Biochemist: The target is a phage protein from Nitrososphaeria: MVRVIVSTLSPLDDNRWSYHVEVTESDGSGSQTRHKVSMDKEYYEKISNGIIGPEDFVKKSFEFLSKREDKDSILKEFNIKQIREYFPEYETEIKKTIREA

The starting design is an 82-residue minibinder: SMQELEQMLFFIIVGLRRMAEEGSKKAAKAKEYVKEYKKRAKTEEKAVALLREVQEYIQENLPGPKEGREILAKLKVLLASQ

Backbone model:
């Protein structure tokens, strides 16, 4: 189990956001990774329909990743839309998570 | 670019995990090797060397599974550009 903390950074431009994400192990080790993530506004709207806020969407996405891969293996810098390239089920699963929230 | 090499390494880790979950001990062994050596591969040269080692291992040990075939196809393209 991990704890995911998302902080909004200055926007990259009018169409893209940037976030700092910290992932911390809950196992008492205190092991932590840090990630810089970008997200296209158009992609966020397409997948979330605005049902949750942008930071929550990033948080849910990292929770999805952490259930599947060790935090040390997750890319340090990427755009959220790239997740589907590694996990074809991502968009389906994240939409379910958003609906049930 | 180093980013492309790191993206390929993550793709490999994900594929090896899936094969390991399906029961492949060879994939589980390779996954731990890649995770460990990825930490040391701070330059493009070291990352490429790791990718070539992984390519050889998968060709010899995991060429049949869907994930292995996909990894080999992507590695062929990526490494040809190096």
């Amino acid at each position: 189990m991990v704890r995911v903390i998302v902080s909004t950074l200055s926007p990259l431009d009018d169409n893209r956001w940037s976030y700092h994400v910290e992932v911390t192990e809950s196992d008492g080790s205190g092991s932590q990774t840090r990630h810089k993530v970008s997200m296209d506004k158009e992609y966020y709207e397409k997948i979330s329909n605005g049902i949750i806020g942008p930071e929550d969407f990033v948080k849910k996405s990292f929770e999805f990743l952490s259930k599947r891969e060790d935090k040390d293996s997750i890319l340090k810098e990427f755009n959220i839309k790239q997740i589907r390239e590694y996990f074809p089920e991502y968009e389906t699963e994240i939409k379910k998570t958003i609906r049930e929230a | 670019s180093m980013q492309e090499l790191e993206q390929m390494l993550f793709f490999i880790i994900v594929g090896l995990r899936r094969m390991a979950e399906e029961g492949s001990k060879k994939a589980a062994k390779a996954k731990e090797y890649v995770k460990e050596y990825k930490k040391r591969a701070k330059t493009e040269e070291k990352a490429v060397a790791l990718l070539r080692e992984v390519q050889e291992y998968i060709q010899e040990n995991l060429p049949g599974p869907k994930e292995g075939r996909e990894i080999l196809a992507k590695l062929k393209v990526l490494l040809a550009s190096q």

Where do they meet?

Structural biologist: The binder's first helix, with a little of its second, lies against target helices and loops between Arg68 and Glu89. These structures are models, and every effect on binding is a computed estimate that no experiment has tested.

Biochemist: What does Glu6Val + Ile13Gly do to the binder?

Structural biologist: Computed binding goes down sharply, and no reliable complex emerges. Glu6 only grazes target Leu75, while Ile13 rests against target Ser73. Glycine removes that side chain and may loosen the helix, though the two mutations can't be separated.

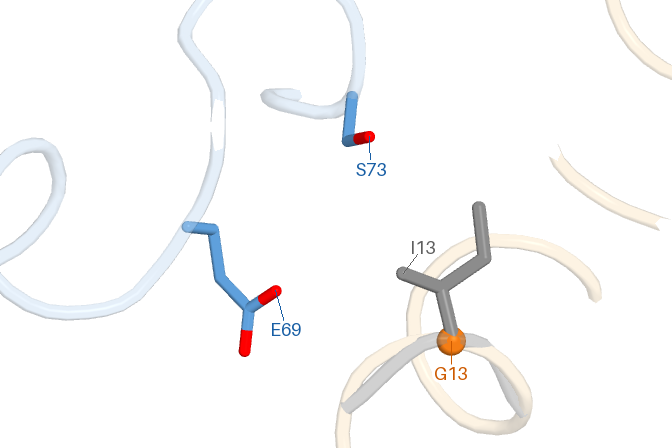
Ile13Gly overlaid on the baseline pose near Glu69 and Ser73, with the old side chain gray, the new one orange and target residues blue. Throughout, dashed lines are the polar contacts of just the one model drawn; the description keeps to bonds found in a majority of the models.

Biochemist: And Val14Ala + Arg18Leu?

Structural biologist: That is computed to be very unfavorable, leaving the binder's placement uncertain. Val14 packs against target Glu69 and Phe87; Arg18 forms a salt bridge with target Glu89 and a hydrogen bond to Tyr86's backbone. Alanine fills less space, and leucine can make neither polar interaction.

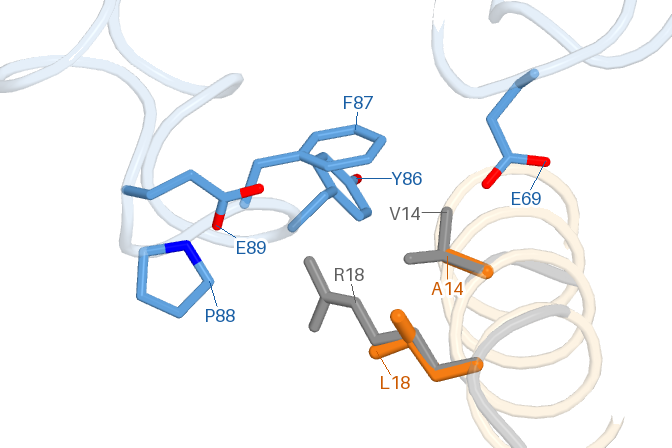
Val14Ala + Arg18Leu overlaid on the baseline pose near target Glu69, Tyr86, Phe87 and Glu89.

Biochemist: How about Phe10Trp + Arg17Leu?

Structural biologist: Computed binding falls steeply, with no convincing pose. Phe10 nestles among target Glu69, Ser73, Ile74, Leu75, Tyr86 and Phe87, where tryptophan may be too bulky. Arg17 lies against target Arg68 and Glu69, hydrogen-bonding to the former's backbone and pairing with the latter's charge. Leucine can do neither.

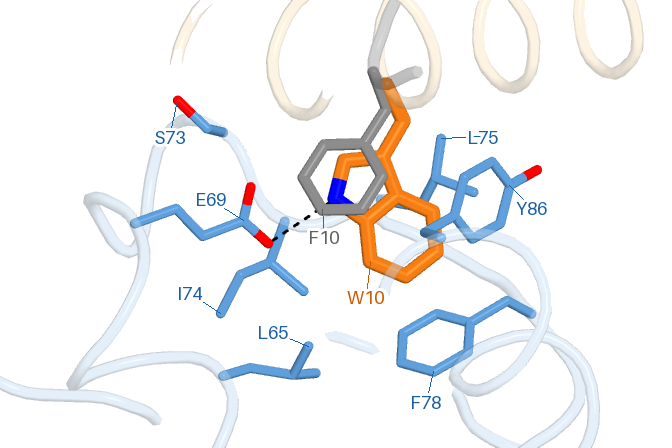
Phe10Trp among target Glu69, Ser73, Ile74, Leu75 and Tyr86.

Biochemist: What happens with Glu6Ser + Arg17Gln?

Structural biologist: It is computed to be strongly unfavorable, and the docking is unresolved. Since Glu6 hardly reaches the target, I suspect position 17: glutamine can donate hydrogen bonds, but is shorter and has no charge to offer target Glu69.

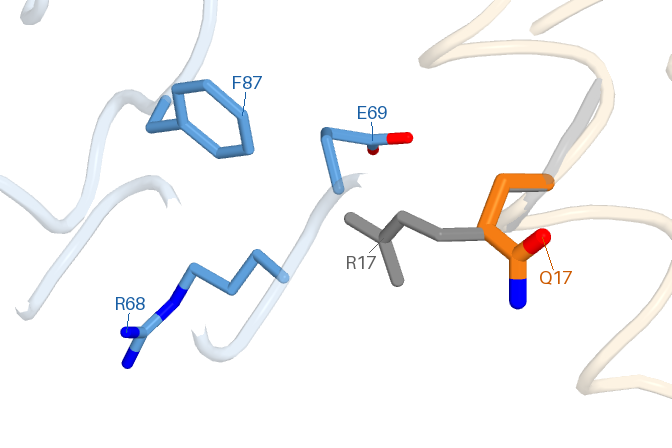
Arg17Gln overlaid on the baseline pose near target Arg68, Glu69 and Phe87.

Biochemist: What about Phe10Met + Lys42Asp?

Structural biologist: Computed binding goes far down, without a trustworthy pose. Lys42 sits in a binder loop with no lasting target contact, which points toward position 10. Methionine is hydrophobic, but its flexible chain may be a poor substitute for a flat ring.

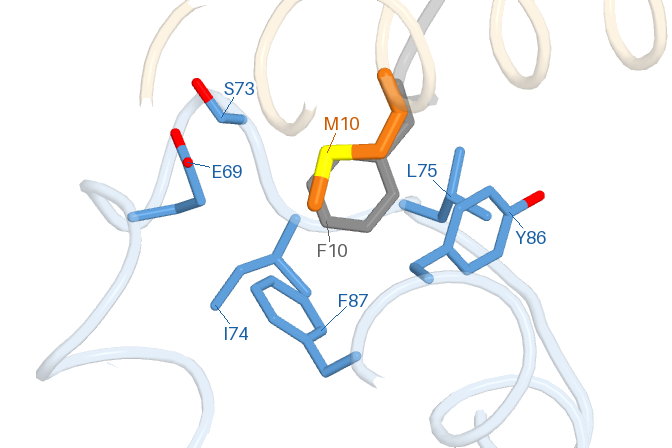
Phe10Met among target Glu69, Ser73, Ile74, Leu75, Tyr86 and Phe87.

Biochemist: And the Gln3Tyr + Ile13Leu mutant?

Structural biologist: Computed binding is essentially unchanged, so the baseline, our best design so far, remains the starting one. Tyr3 hydrogen-bonds to target Gln82, where Gln3 has no stable contact. Leu13 only brushes target Glu69 and Ser73, giving up isoleucine's firmer packing. The effects may cancel, or both may be small.

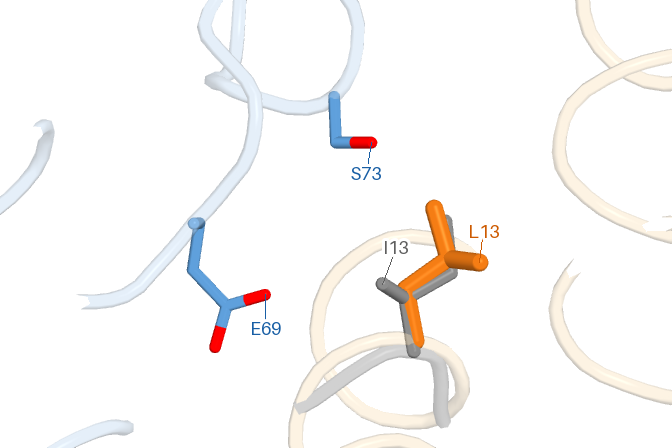
Ile13Leu beside target Glu69 and Ser73.

Biochemist: How does Phe10His + Arg17Pro fare?

Structural biologist: The pair is computed to be highly unfavorable, and no dependable interface forms. Histidine puts a smaller, polar ring beside the target's hydrophobic Ile74, Leu75 and Phe87. Proline gives up the salt bridge to Glu69 and probably distorts the binder's helix.

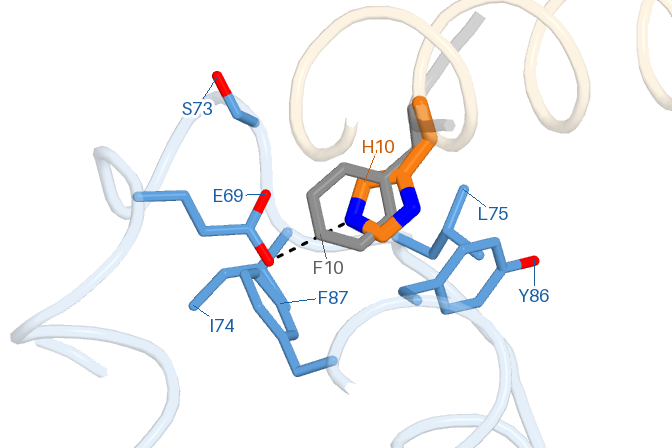
Phe10His among target Glu69, Ser73, Ile74, Leu75, Tyr86 and Phe87.

Biochemist: What comes of Arg17Gln + Arg18Phe?

Structural biologist: A large drop in computed binding, and an uncertain pose. Both positive charges go, so the salt bridges to target Glu69 and Glu89 are no longer possible. Phenylalanine's ring also cannot replace the hydrogen bond to Tyr86's backbone.

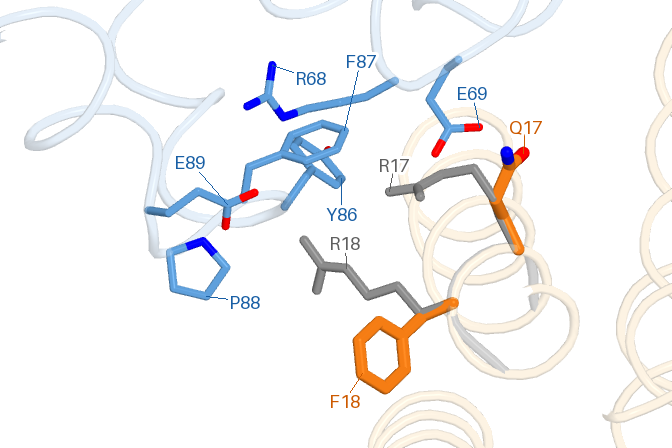
Arg17Gln + Arg18Phe overlaid on the baseline pose near target Arg68, Glu69, Tyr86 and Glu89.

Biochemist: And Ile13Asp + Lys35Glu?

Structural biologist: Computed binding goes down heavily, and the binder finds no clear seat. Lys35, on its second helix, packs against target Asp70 and forms a salt bridge with it. Glutamate would repel that partner, while Asp13 would bring another negative charge near target Glu69.

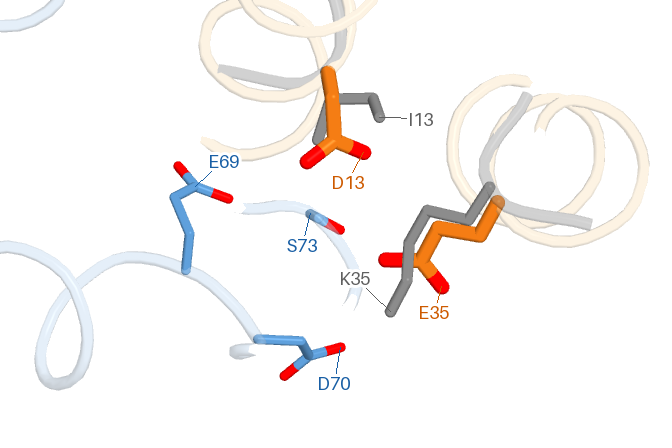
Ile13Asp + Lys35Glu overlaid on the baseline pose near target Glu69, Asp70 and Ser73.

Biochemist: What does Arg18Gln + Lys38His give?

Structural biologist: It is computed to be unfavorable, though less severely. Gln18 just skims target Tyr86, losing both the backbone hydrogen bond and the salt bridge to Glu89. His38 drops lysine's faint contact with target Asp72. The loss at 18 probably matters more.

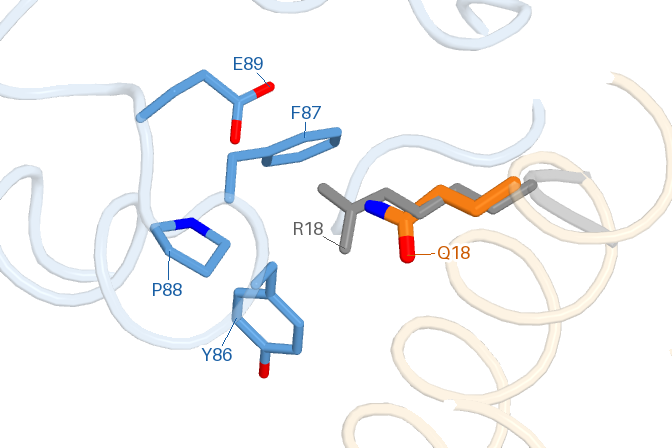
Arg18Gln near target Tyr86, Phe87, Pro88 and Glu89.

Biochemist: How about Phe11His + Arg17Met?

Structural biologist: Computed binding drops a long way, with no credible arrangement of the chains. Phe11 packs against target Tyr86, and histidine offers less hydrophobic surface. Methionine keeps some of arginine's reach but cannot pair with Glu69's charge. Either change could be responsible.

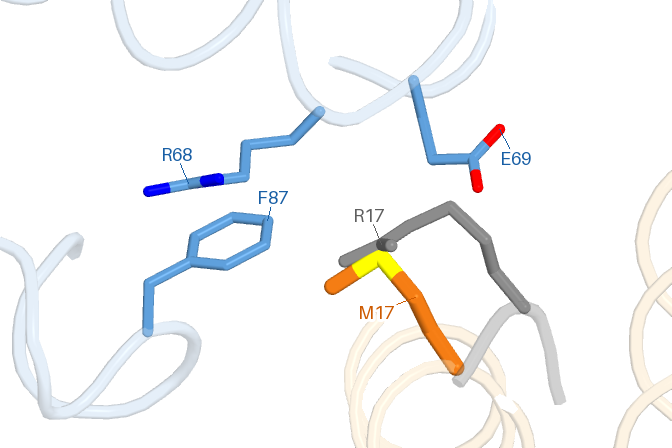
Arg17Met near target Arg68, Glu69 and Phe87.

Biochemist: What about Lys29Glu + Lys42Thr?

Structural biologist: Computed binding goes up, and this mutant becomes the baseline. Neither position, in the second helix and a loop respectively, touches the target consistently before or after, so contacts don't explain the gain.

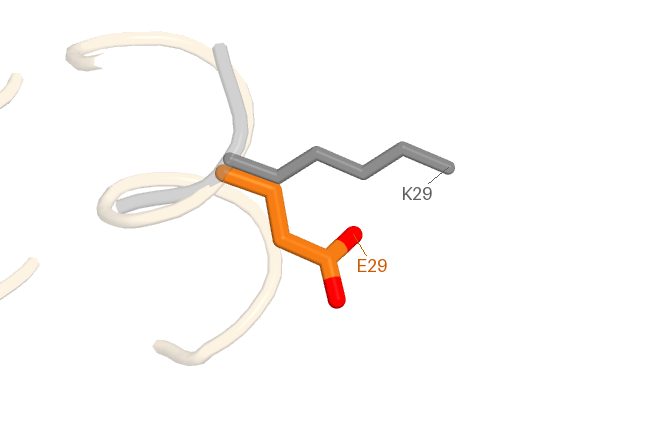
Lys29Glu, with no target residue close enough to draw.

Biochemist: On that background, what does Gln7Glu + Arg40Lys do?

Structural biologist: It is computed to be favorable, and both mutations carry forward. Glu7 keeps glutamine's packing on target Leu75 and adds a hydrogen bond to Gln82, whose amide suits a carboxylate. Binder Gln3 also gains a hydrogen bond to target Glu77's backbone. Position 40 makes no regular contact either way, so the new bonds are the likelier explanation.

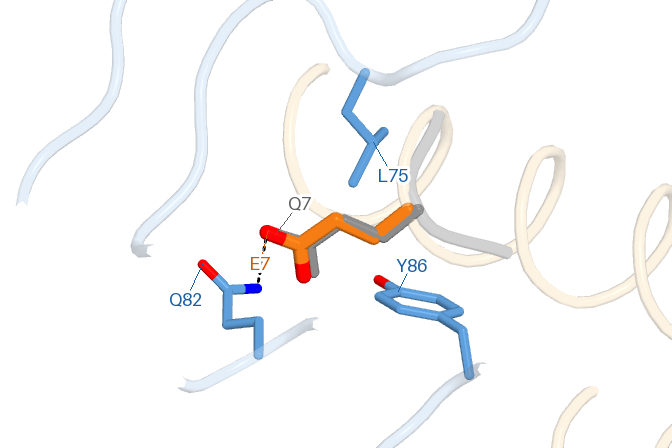
Gln7Glu near target Leu75, Gln82 and Tyr86.

Biochemist: And Phe10Ile + Lys35Arg?

Structural biologist: Computed binding goes well below the baseline, and the pose becomes unreliable. Arginine keeps the charge that suits target Asp70, so I suspect Ile10, whose short, branched side chain may not fill the ring's space between target Leu75 and Tyr86.

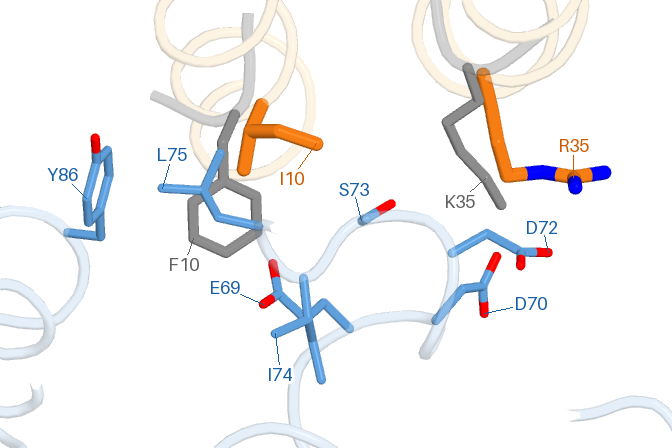
Phe10Ile + Lys35Arg near target Asp70, Ile74, Leu75 and Tyr86.

Biochemist: What happens with Leu5Phe + Lys46Glu?

Structural biologist: Computed binding goes up, making this the new baseline. Positions 5 and 46, in the binder's first and third helices, have no persistent target contact in either form. An effect on the binder's own fold is possible, but the interface offers no explanation.

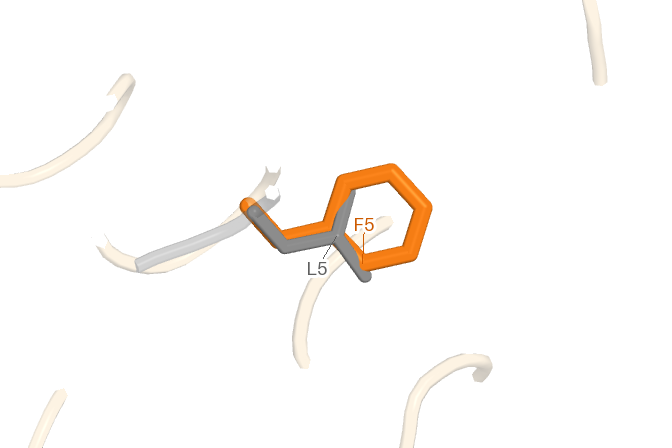
Leu5Phe, with no target residue close enough to draw.

Biochemist: How does Glu7Leu + Ile13Val fare?

Structural biologist: It is computed to be very unfavorable, with no well-defined complex, so the baseline stands. Leucine might pack against target Leu75 but cannot hydrogen-bond to Gln82, and the shorter valine may lose touch with Ser73.

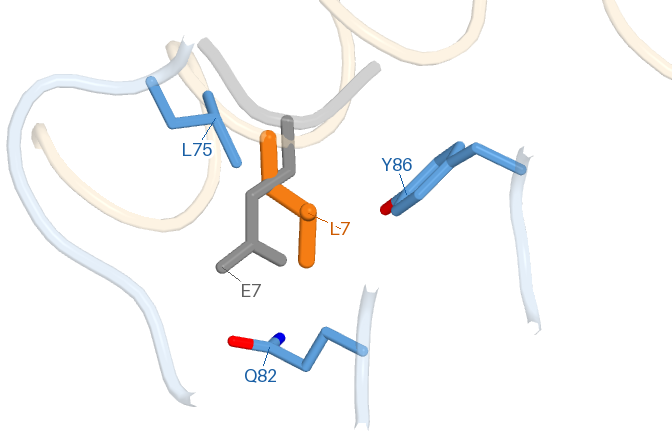
Glu7Leu near target Leu75, Gln82 and Tyr86.

Biochemist: Which design is best overall?

Structural biologist: The one carrying Leu5Phe + Gln7Glu + Lys29Glu + Arg40Lys + Lys42Thr + Lys46Glu. Its computed binding is far above the starting design's, and its interface is confidently predicted.

Its sequence is: SMQEFEEMLFFIIVGLRRMAEEGSKKAAEAKEYVKEYKKKATTEEEAVALLREVQEYIQENLPGPKEGREILAKLKVLLASQ

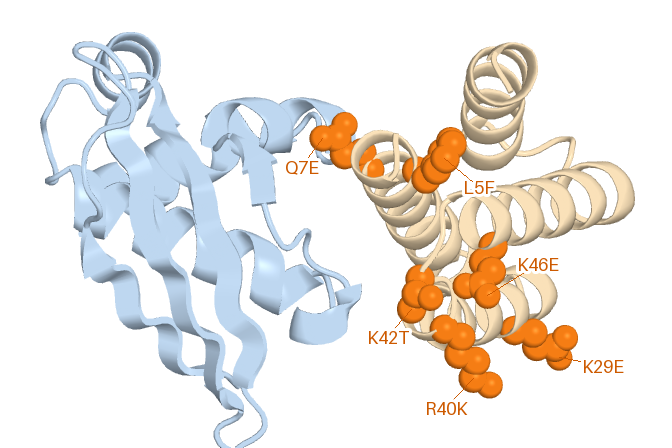
The final complex, with the target pale blue, the binder pale orange and side chains that differ from the start as orange spheres.

Biochemist: So what does this target want from a binder?

Structural biologist: The predictions favor a helix with a hydrophobic center and polar edges. Binder Phe10 sits among target Ile74, Leu75, Tyr86 and Phe87, supported by Phe11 on Tyr86, Val14 on Phe87 and Ile13 on Ser73; leucine also seems tolerated at 13. Positive side chains meet the target's acids: Arg17 with Glu69, Arg18 with Glu89 and Lys35 with Asp70, both arginines also bonding to target backbone. Glu7 and Gln3 add hydrogen bonds to target Gln82 and Glu77's backbone.

Because mutations come in pairs, individual contributions are inferred. Still, the predictions argue against replacing Phe10, even with another ring, neutralizing either arginine, shrinking the side chains at 13 and 14, or placing negative charge opposite target Glu69 and Asp70.